# Tracing sequence changes in a minibinder against a bacterial methyltransferase

Target sequence: MSSPTAAPAAAYAWYDLLESPVGTLFVGGSTAGVHRVEFMNDPRDEERSAVRLSVDAGLPVRRDAEAASTALGQLREYFAGARMQFDLPLAPRGTAFQRQVWEALRPIPHGVTTSYGAIAAAIGRPTASRAVGAANGQNPISIIVPCHRVVGSTGALTGYGGGMDRKRWLLDHETAQRQSRVA

Starting binder sequence: MIEDWPDMTEDEKWRALARLARRGIAIAARGELTPEDRQTLRDIEELFESADRGEFTPEQRRLLARALE

The target is a bacterial methylated-DNA--protein-cysteine methyltransferase. Its site centres on a helix carrying the charged Arg44, Glu47, Arg48 and Arg52 alongside the nonpolar Val51 and Val55, and continues through a loop (Gly58, Leu59, Pro60) to Val61 in a strand. The 69-residue binder meets this surface with its first two helices and the loop between them.

All structures here are computed, and every statement about binding is a prediction drawn from a modelled interface, not a measurement. Each step is compared with the parent sequence, the best design up to that point.

## Step 1: Asp52Glu

With Asp52Glu, the binder is predicted to bind more weakly. Its Asp52, in the second helix, forms a salt bridge with target Arg52. Glutamate keeps the charge but adds a methylene, and the variant has no reliable placement on the target. Reach may therefore matter as well as charge, and aspartate stays.

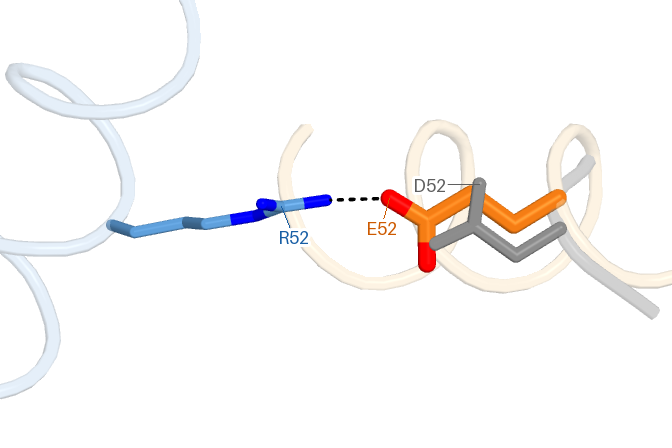
Asp52Glu beside target Arg52, with the old side chain in gray, the new one in orange and the target in blue. These views use one predicted model apiece and draw its polar contacts as dashes; some don't hold up in repeat predictions, and the text doesn't count them.

## Step 2: Arg22Gln and Phe48Glu

Arg22Gln and Phe48Glu together weaken the modelled interaction, and neither is kept. In the parent sequence, Arg22 of the first helix only grazes target Glu47, while Phe48 of the second lies against target Arg48 and Val51. The variant's position is uncertain. Replacing a ring with a charge beside valine is the likelier cause, although this step cannot separate the changes.

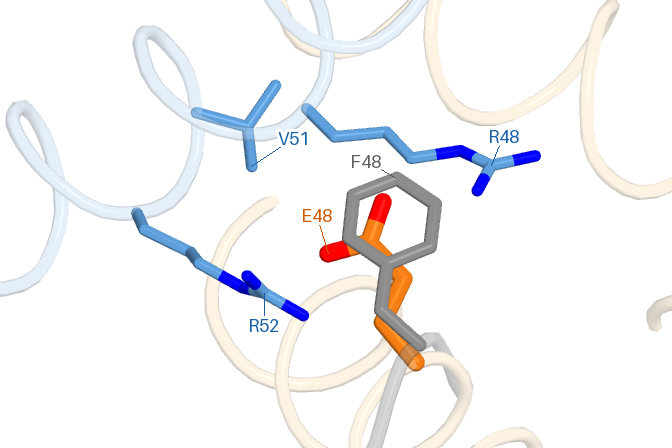
Phe48Glu overlaid on the parent's pose, with target Arg48, Val51 and Arg52.

## Step 3: Phe48Ala

The modelled interaction gets weaker with Phe48Ala. A methyl group cannot cover target Val51 and the hydrocarbon stem of Arg48 as a ring can, and no convincing complex emerges. Since no charge is introduced, the result suggests that the ring's packing is itself valuable. Phe48 remains.

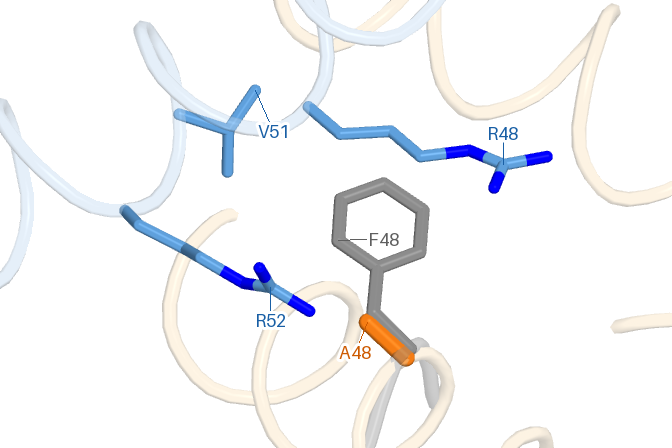
Phe48Ala placed on the parent's pose, near target Arg48, Val51 and Arg52.

## Step 4: Leu33Glu

Leu33Glu gives weaker predicted binding and is discarded. From the binder's loop, Leu33 rests on target Leu59 and Pro60. Neither side chain can compensate a carboxylate for the water it sheds on burial, which may explain why the variant finds no dependable fit.

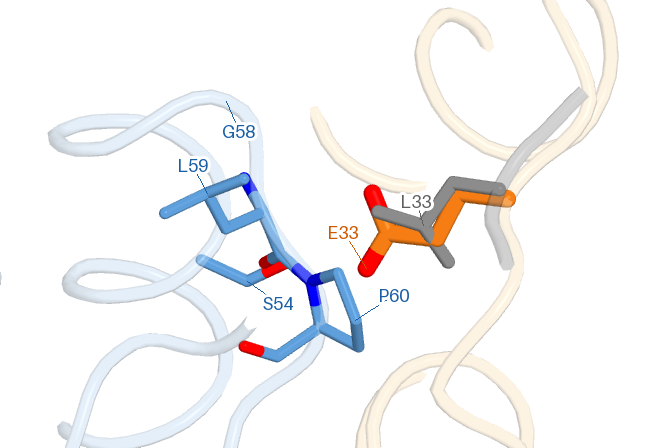
Leu33Glu superimposed on the parent's pose, with target Gly58, Leu59 and Pro60.

## Step 5: Arg42Ala and Glu45Arg

The variant carrying Arg42Ala and Glu45Arg is predicted to bind more weakly. Both original residues reach from the second helix to target Val55, and Glu45 also lies along target Arg52 and forms a salt bridge with Arg93. Lost packing or a new positive charge among arginines could be responsible, but the variant's placement is too doubtful to tell. The starting design remains the parent sequence.

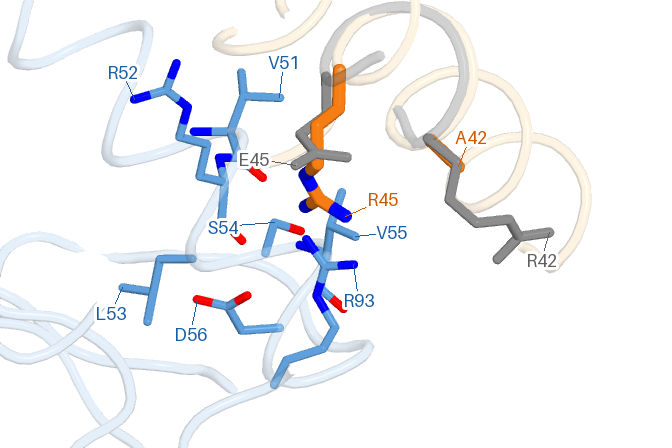
Arg42Ala and Glu45Arg on the parent's pose, with target residues including Arg52, Val55 and Arg93.

## Step 6: Glu49Asp

With Glu49Asp, the binder is predicted to bind more tightly. Glu49, in the second helix, has no lasting contact with the target, whereas the shorter aspartate forms a salt bridge with target Arg52. Binder Asp52 loses its own bridge to that arginine, so the benefit may come from a better-placed pairing. Asp49 is carried forward.

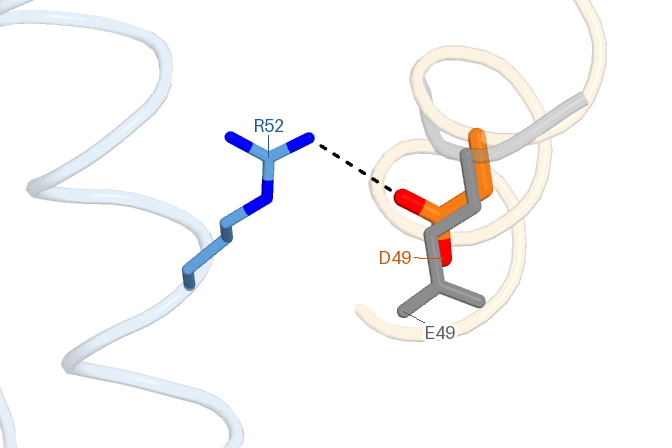
Glu49Asp next to target Arg52.

## Step 7: Arg22Glu

Arg22Glu strengthens the modelled interaction and joins the parent sequence. Old and new side chains alike only brush target Glu47, so direct contacts do not explain the gain. One possibility is that a more negative binder suits this arginine-rich target helix at longer range.

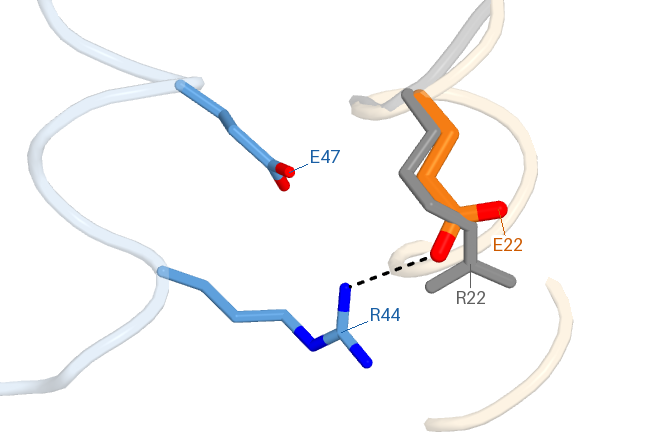
Arg22Glu with target Arg44 and Glu47.

## Step 8: Ala28Tyr and Ala29Thr

Combining Ala28Tyr and Ala29Thr makes the modelled interaction much weaker. Both alanines sit in the first helix by target Val61: Ala28 makes a backbone-to-backbone hydrogen bond with it, and Ala29 touches it lightly. The variant cannot be placed reliably, perhaps because extra bulk at either position holds the backbones apart. Both alanines stay.

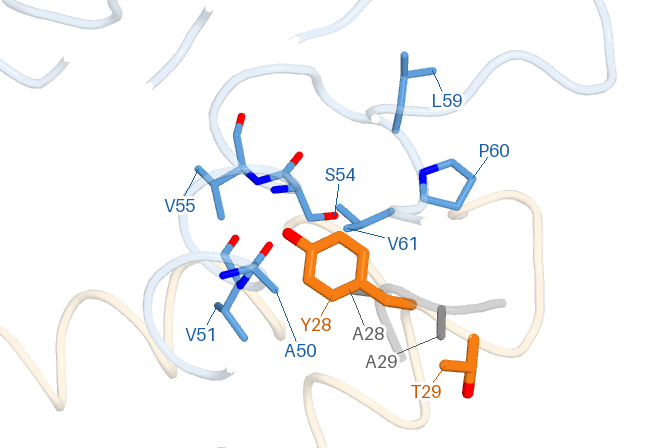
Ala28Tyr and Ala29Thr overlaid on the parent's pose, with target residues including Ser54, Pro60 and Val61.

## Step 9: Leu41Ile

Predicted binding is far weaker after Leu41Ile, so leucine is retained. Leu41, in the second helix, makes only glancing contact with target Val51, Ser54 and Val55, yet its isomer leaves the complex poorly defined. Those light contacts hardly explain so large a loss. Isoleucine branches closer to the backbone and may fit this helical position badly.

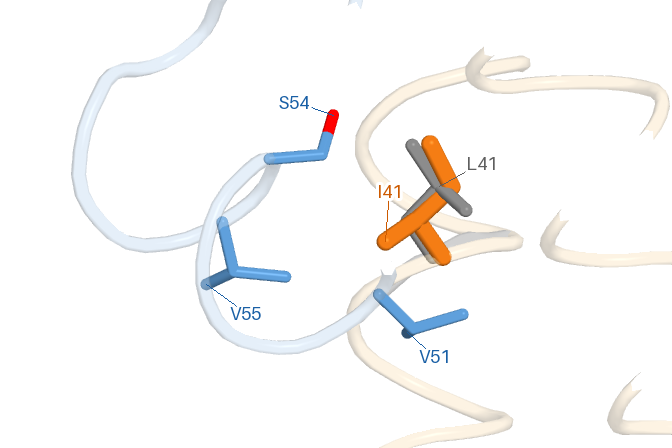
Leu41Ile on the parent's pose, facing target Val51, Ser54 and Val55.

## Step 10: Gly24Leu

The Gly24Leu variant is predicted to bind much more weakly. Gly24, in the first helix, just reaches target Val51, and with leucine there is no trustworthy bound arrangement. The absence of a side chain probably lets the helices approach closely, so a sparse contact need not mean spare room. Glycine is kept.

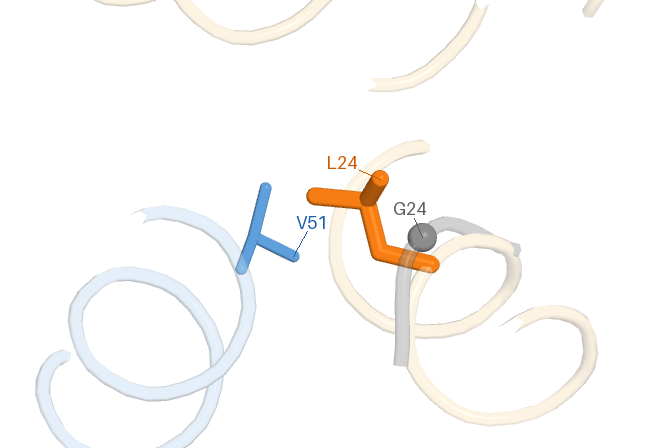
Gly24Leu superimposed on the parent's pose, beside target Val51.

## Step 11: Glu45Ala

The modelled interaction gets stronger with Glu45Ala, which is adopted. The binder gives up its salt bridge to target Arg93 and this position's packing on Arg52 and Val55, as alanine only skims target Val51, Arg52 and Val55. Meanwhile, binder Asp52 regains its bridge to Arg52. A small residue may free that arginine to settle between the binder's aspartates.

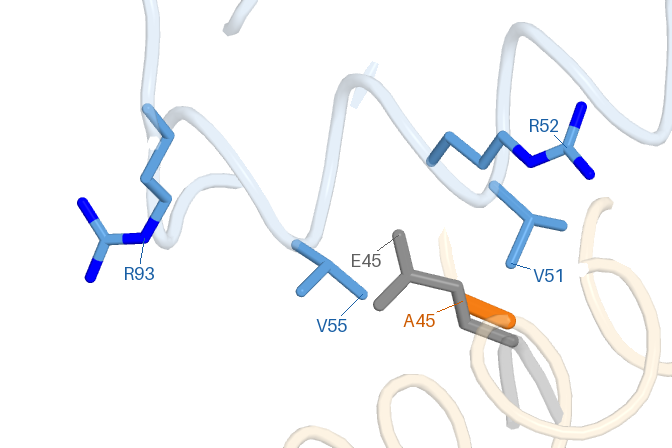
Glu45Ala among target Val51, Arg52, Val55 and Arg93.

## Step 12: Ala21Lys and Asp52Gly

Ala21Lys with Asp52Gly greatly weakens predicted binding, and the pair is dropped. Ala21, in the first helix, lightly touches target Glu47, Arg48 and Val51, where lysine could bring crowding or repulsion from the arginine. Glycine at binder position 52 removes the bridge to target Arg52 and may loosen the helix. Either change could account for the poorly defined complex.

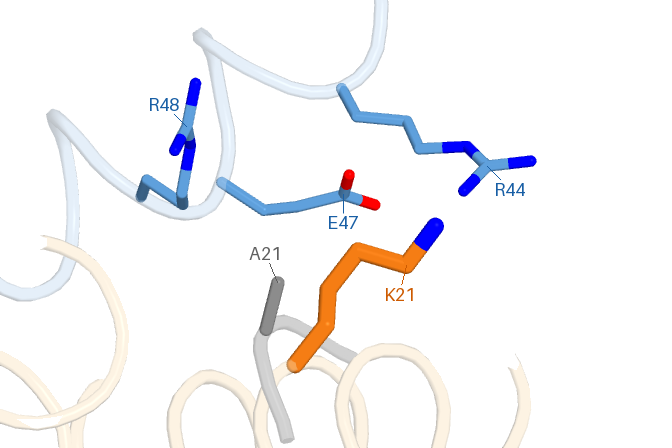
Ala21Lys near target Arg44, Glu47 and Arg48.

## Step 13: Leu33Phe and Arg42His

With Leu33Phe and Arg42His, the modelled interaction becomes far weaker. Phe33 still rests on target Leu59 and Pro60, but His42 retains little of arginine's contact with target Val55. A new backbone hydrogen bond between binder Phe48 and target Arg52 does not make up the difference. Reduced cover of Val55 is a plausible cause, though the larger loop residue may also contribute. The parent sequence is unchanged.

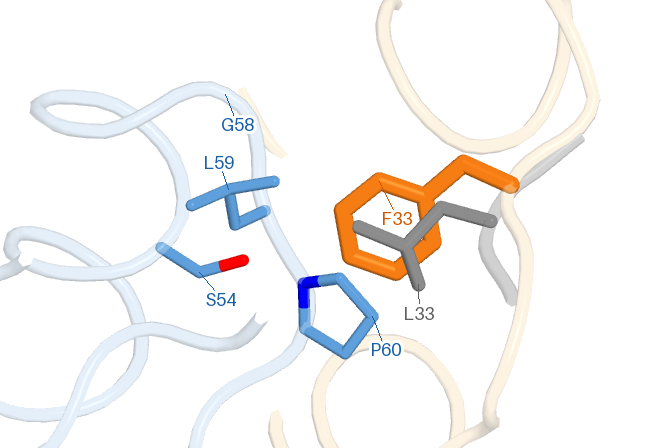
Leu33Phe with target Ser54, Gly58, Leu59 and Pro60.

## Step 14: Leu33Gly and Phe48Leu

A binder bearing Leu33Gly and Phe48Leu is predicted to bind far more weakly. Glycine removes the side chain that covers target Leu59 and Pro60, while leucine offers target Arg48 and Val51 less surface than the ring. No clear binding position survives, possibly because separate nonpolar anchors shrink at once. Neither change is retained.

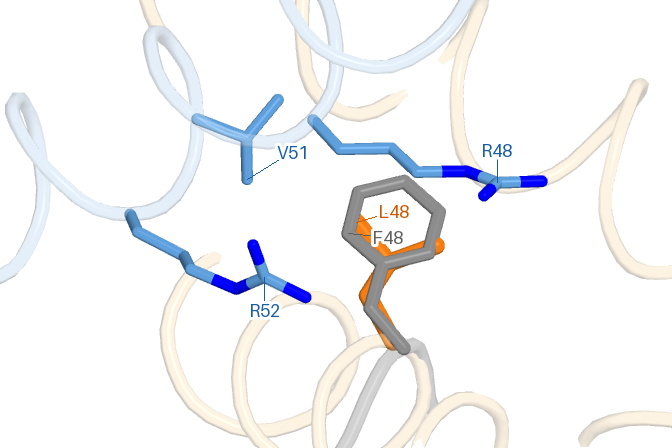
Phe48Leu beside target Arg48, Val51 and Arg52.

## Step 15: Ile25Phe and Leu47Val

Ile25Phe and Leu47Val together give tighter predicted binding, and both enter the parent sequence. In the first helix, Ile25 lies against target Glu47, and phenylalanine extends that contact to target Tyr15 and Ala50. Binder Leu41 also settles onto target Val51. Binder position 47, in the second helix, has no persistent target contact before or after, so the ring is the likelier contributor, although it is not tested alone.

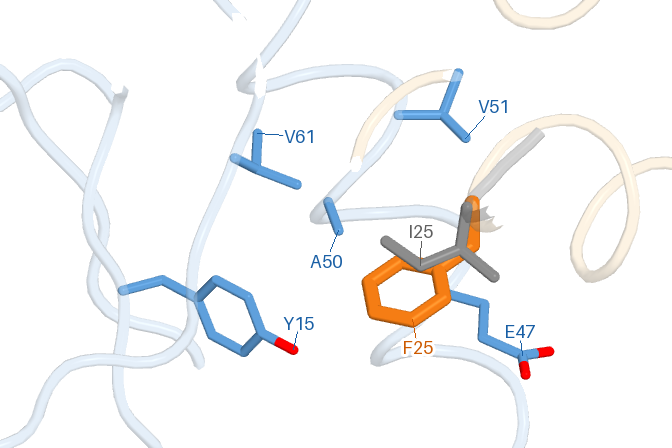
Ile25Phe with target residues including Tyr15, Glu47 and Ala50.

## Step 16: Leu41Tyr

Leu41Tyr makes the modelled interaction much weaker and is rejected. Leu41 now sits snugly on target Val51, and the tyrosine variant lacks a credible placement. Together with the isoleucine result, this suggests a space that is sensitive to shape as well as size.

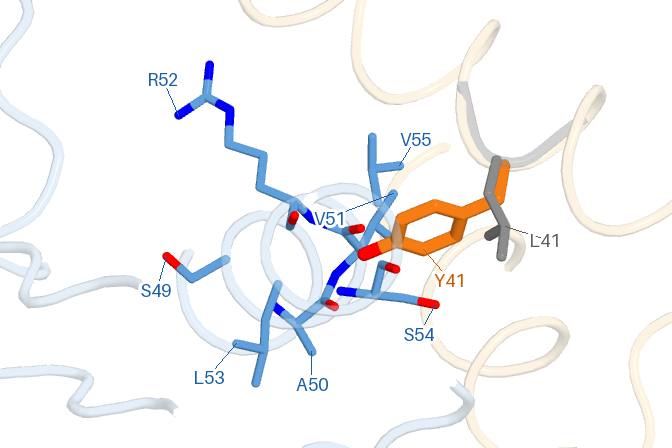
Leu41Tyr overlaid on the parent's pose, with target residues including Val51, Ser54 and Val55.

## The resulting design

The best design comes from step 15. It carries Arg22Glu, Ile25Phe, Glu45Ala, Leu47Val and Glu49Asp, and is predicted to bind far more tightly than the starting binder, with a confidently modelled interface.

Final sequence: MIEDWPDMTEDEKWRALARLAERGFAIAARGELTPEDRQTLRDIAEVFDSADRGEFTPEQRRLLARALE

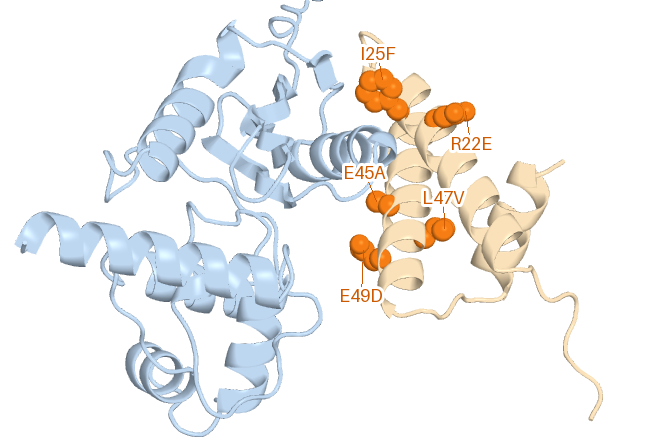
The whole final complex, with the target in pale blue, the binder in pale orange and side chains that differ from the start as orange spheres.

## What this target wants from a binder

The predictions favor well-fitted nonpolar packing. Binder Phe25 covers target Tyr15, Glu47 and Ala50, and binder Phe48 covers target Arg48 and Val51. Leucine suits binder position 33, against target Leu59 and Pro60, and position 41, against Val51. The binder's Arg42 lies on target Val55, and its Trp14 and Ala18 on target Arg44.

Among polar contacts, they favor short acidic side chains facing the target's arginines: binder Asp49 pairs with Arg52, and binder Asp52 with Arg48 and Arg52. Alanine is preferred to glutamate at binder position 45, and glutamate to arginine at 22. Hydrogen bonds from the binder's Ala28 backbone and Arg38 hold the target backbone at Val61 and Gly58, respectively.

The predictions argue against enlarging binder Gly24, reshaping Leu41, making Leu33 acidic, removing the Phe48 ring or lengthening Asp52. Adding bulk at Ala21, Ala28 or Ala29 and replacing Arg42 also look unfavorable, though that evidence comes only from paired changes.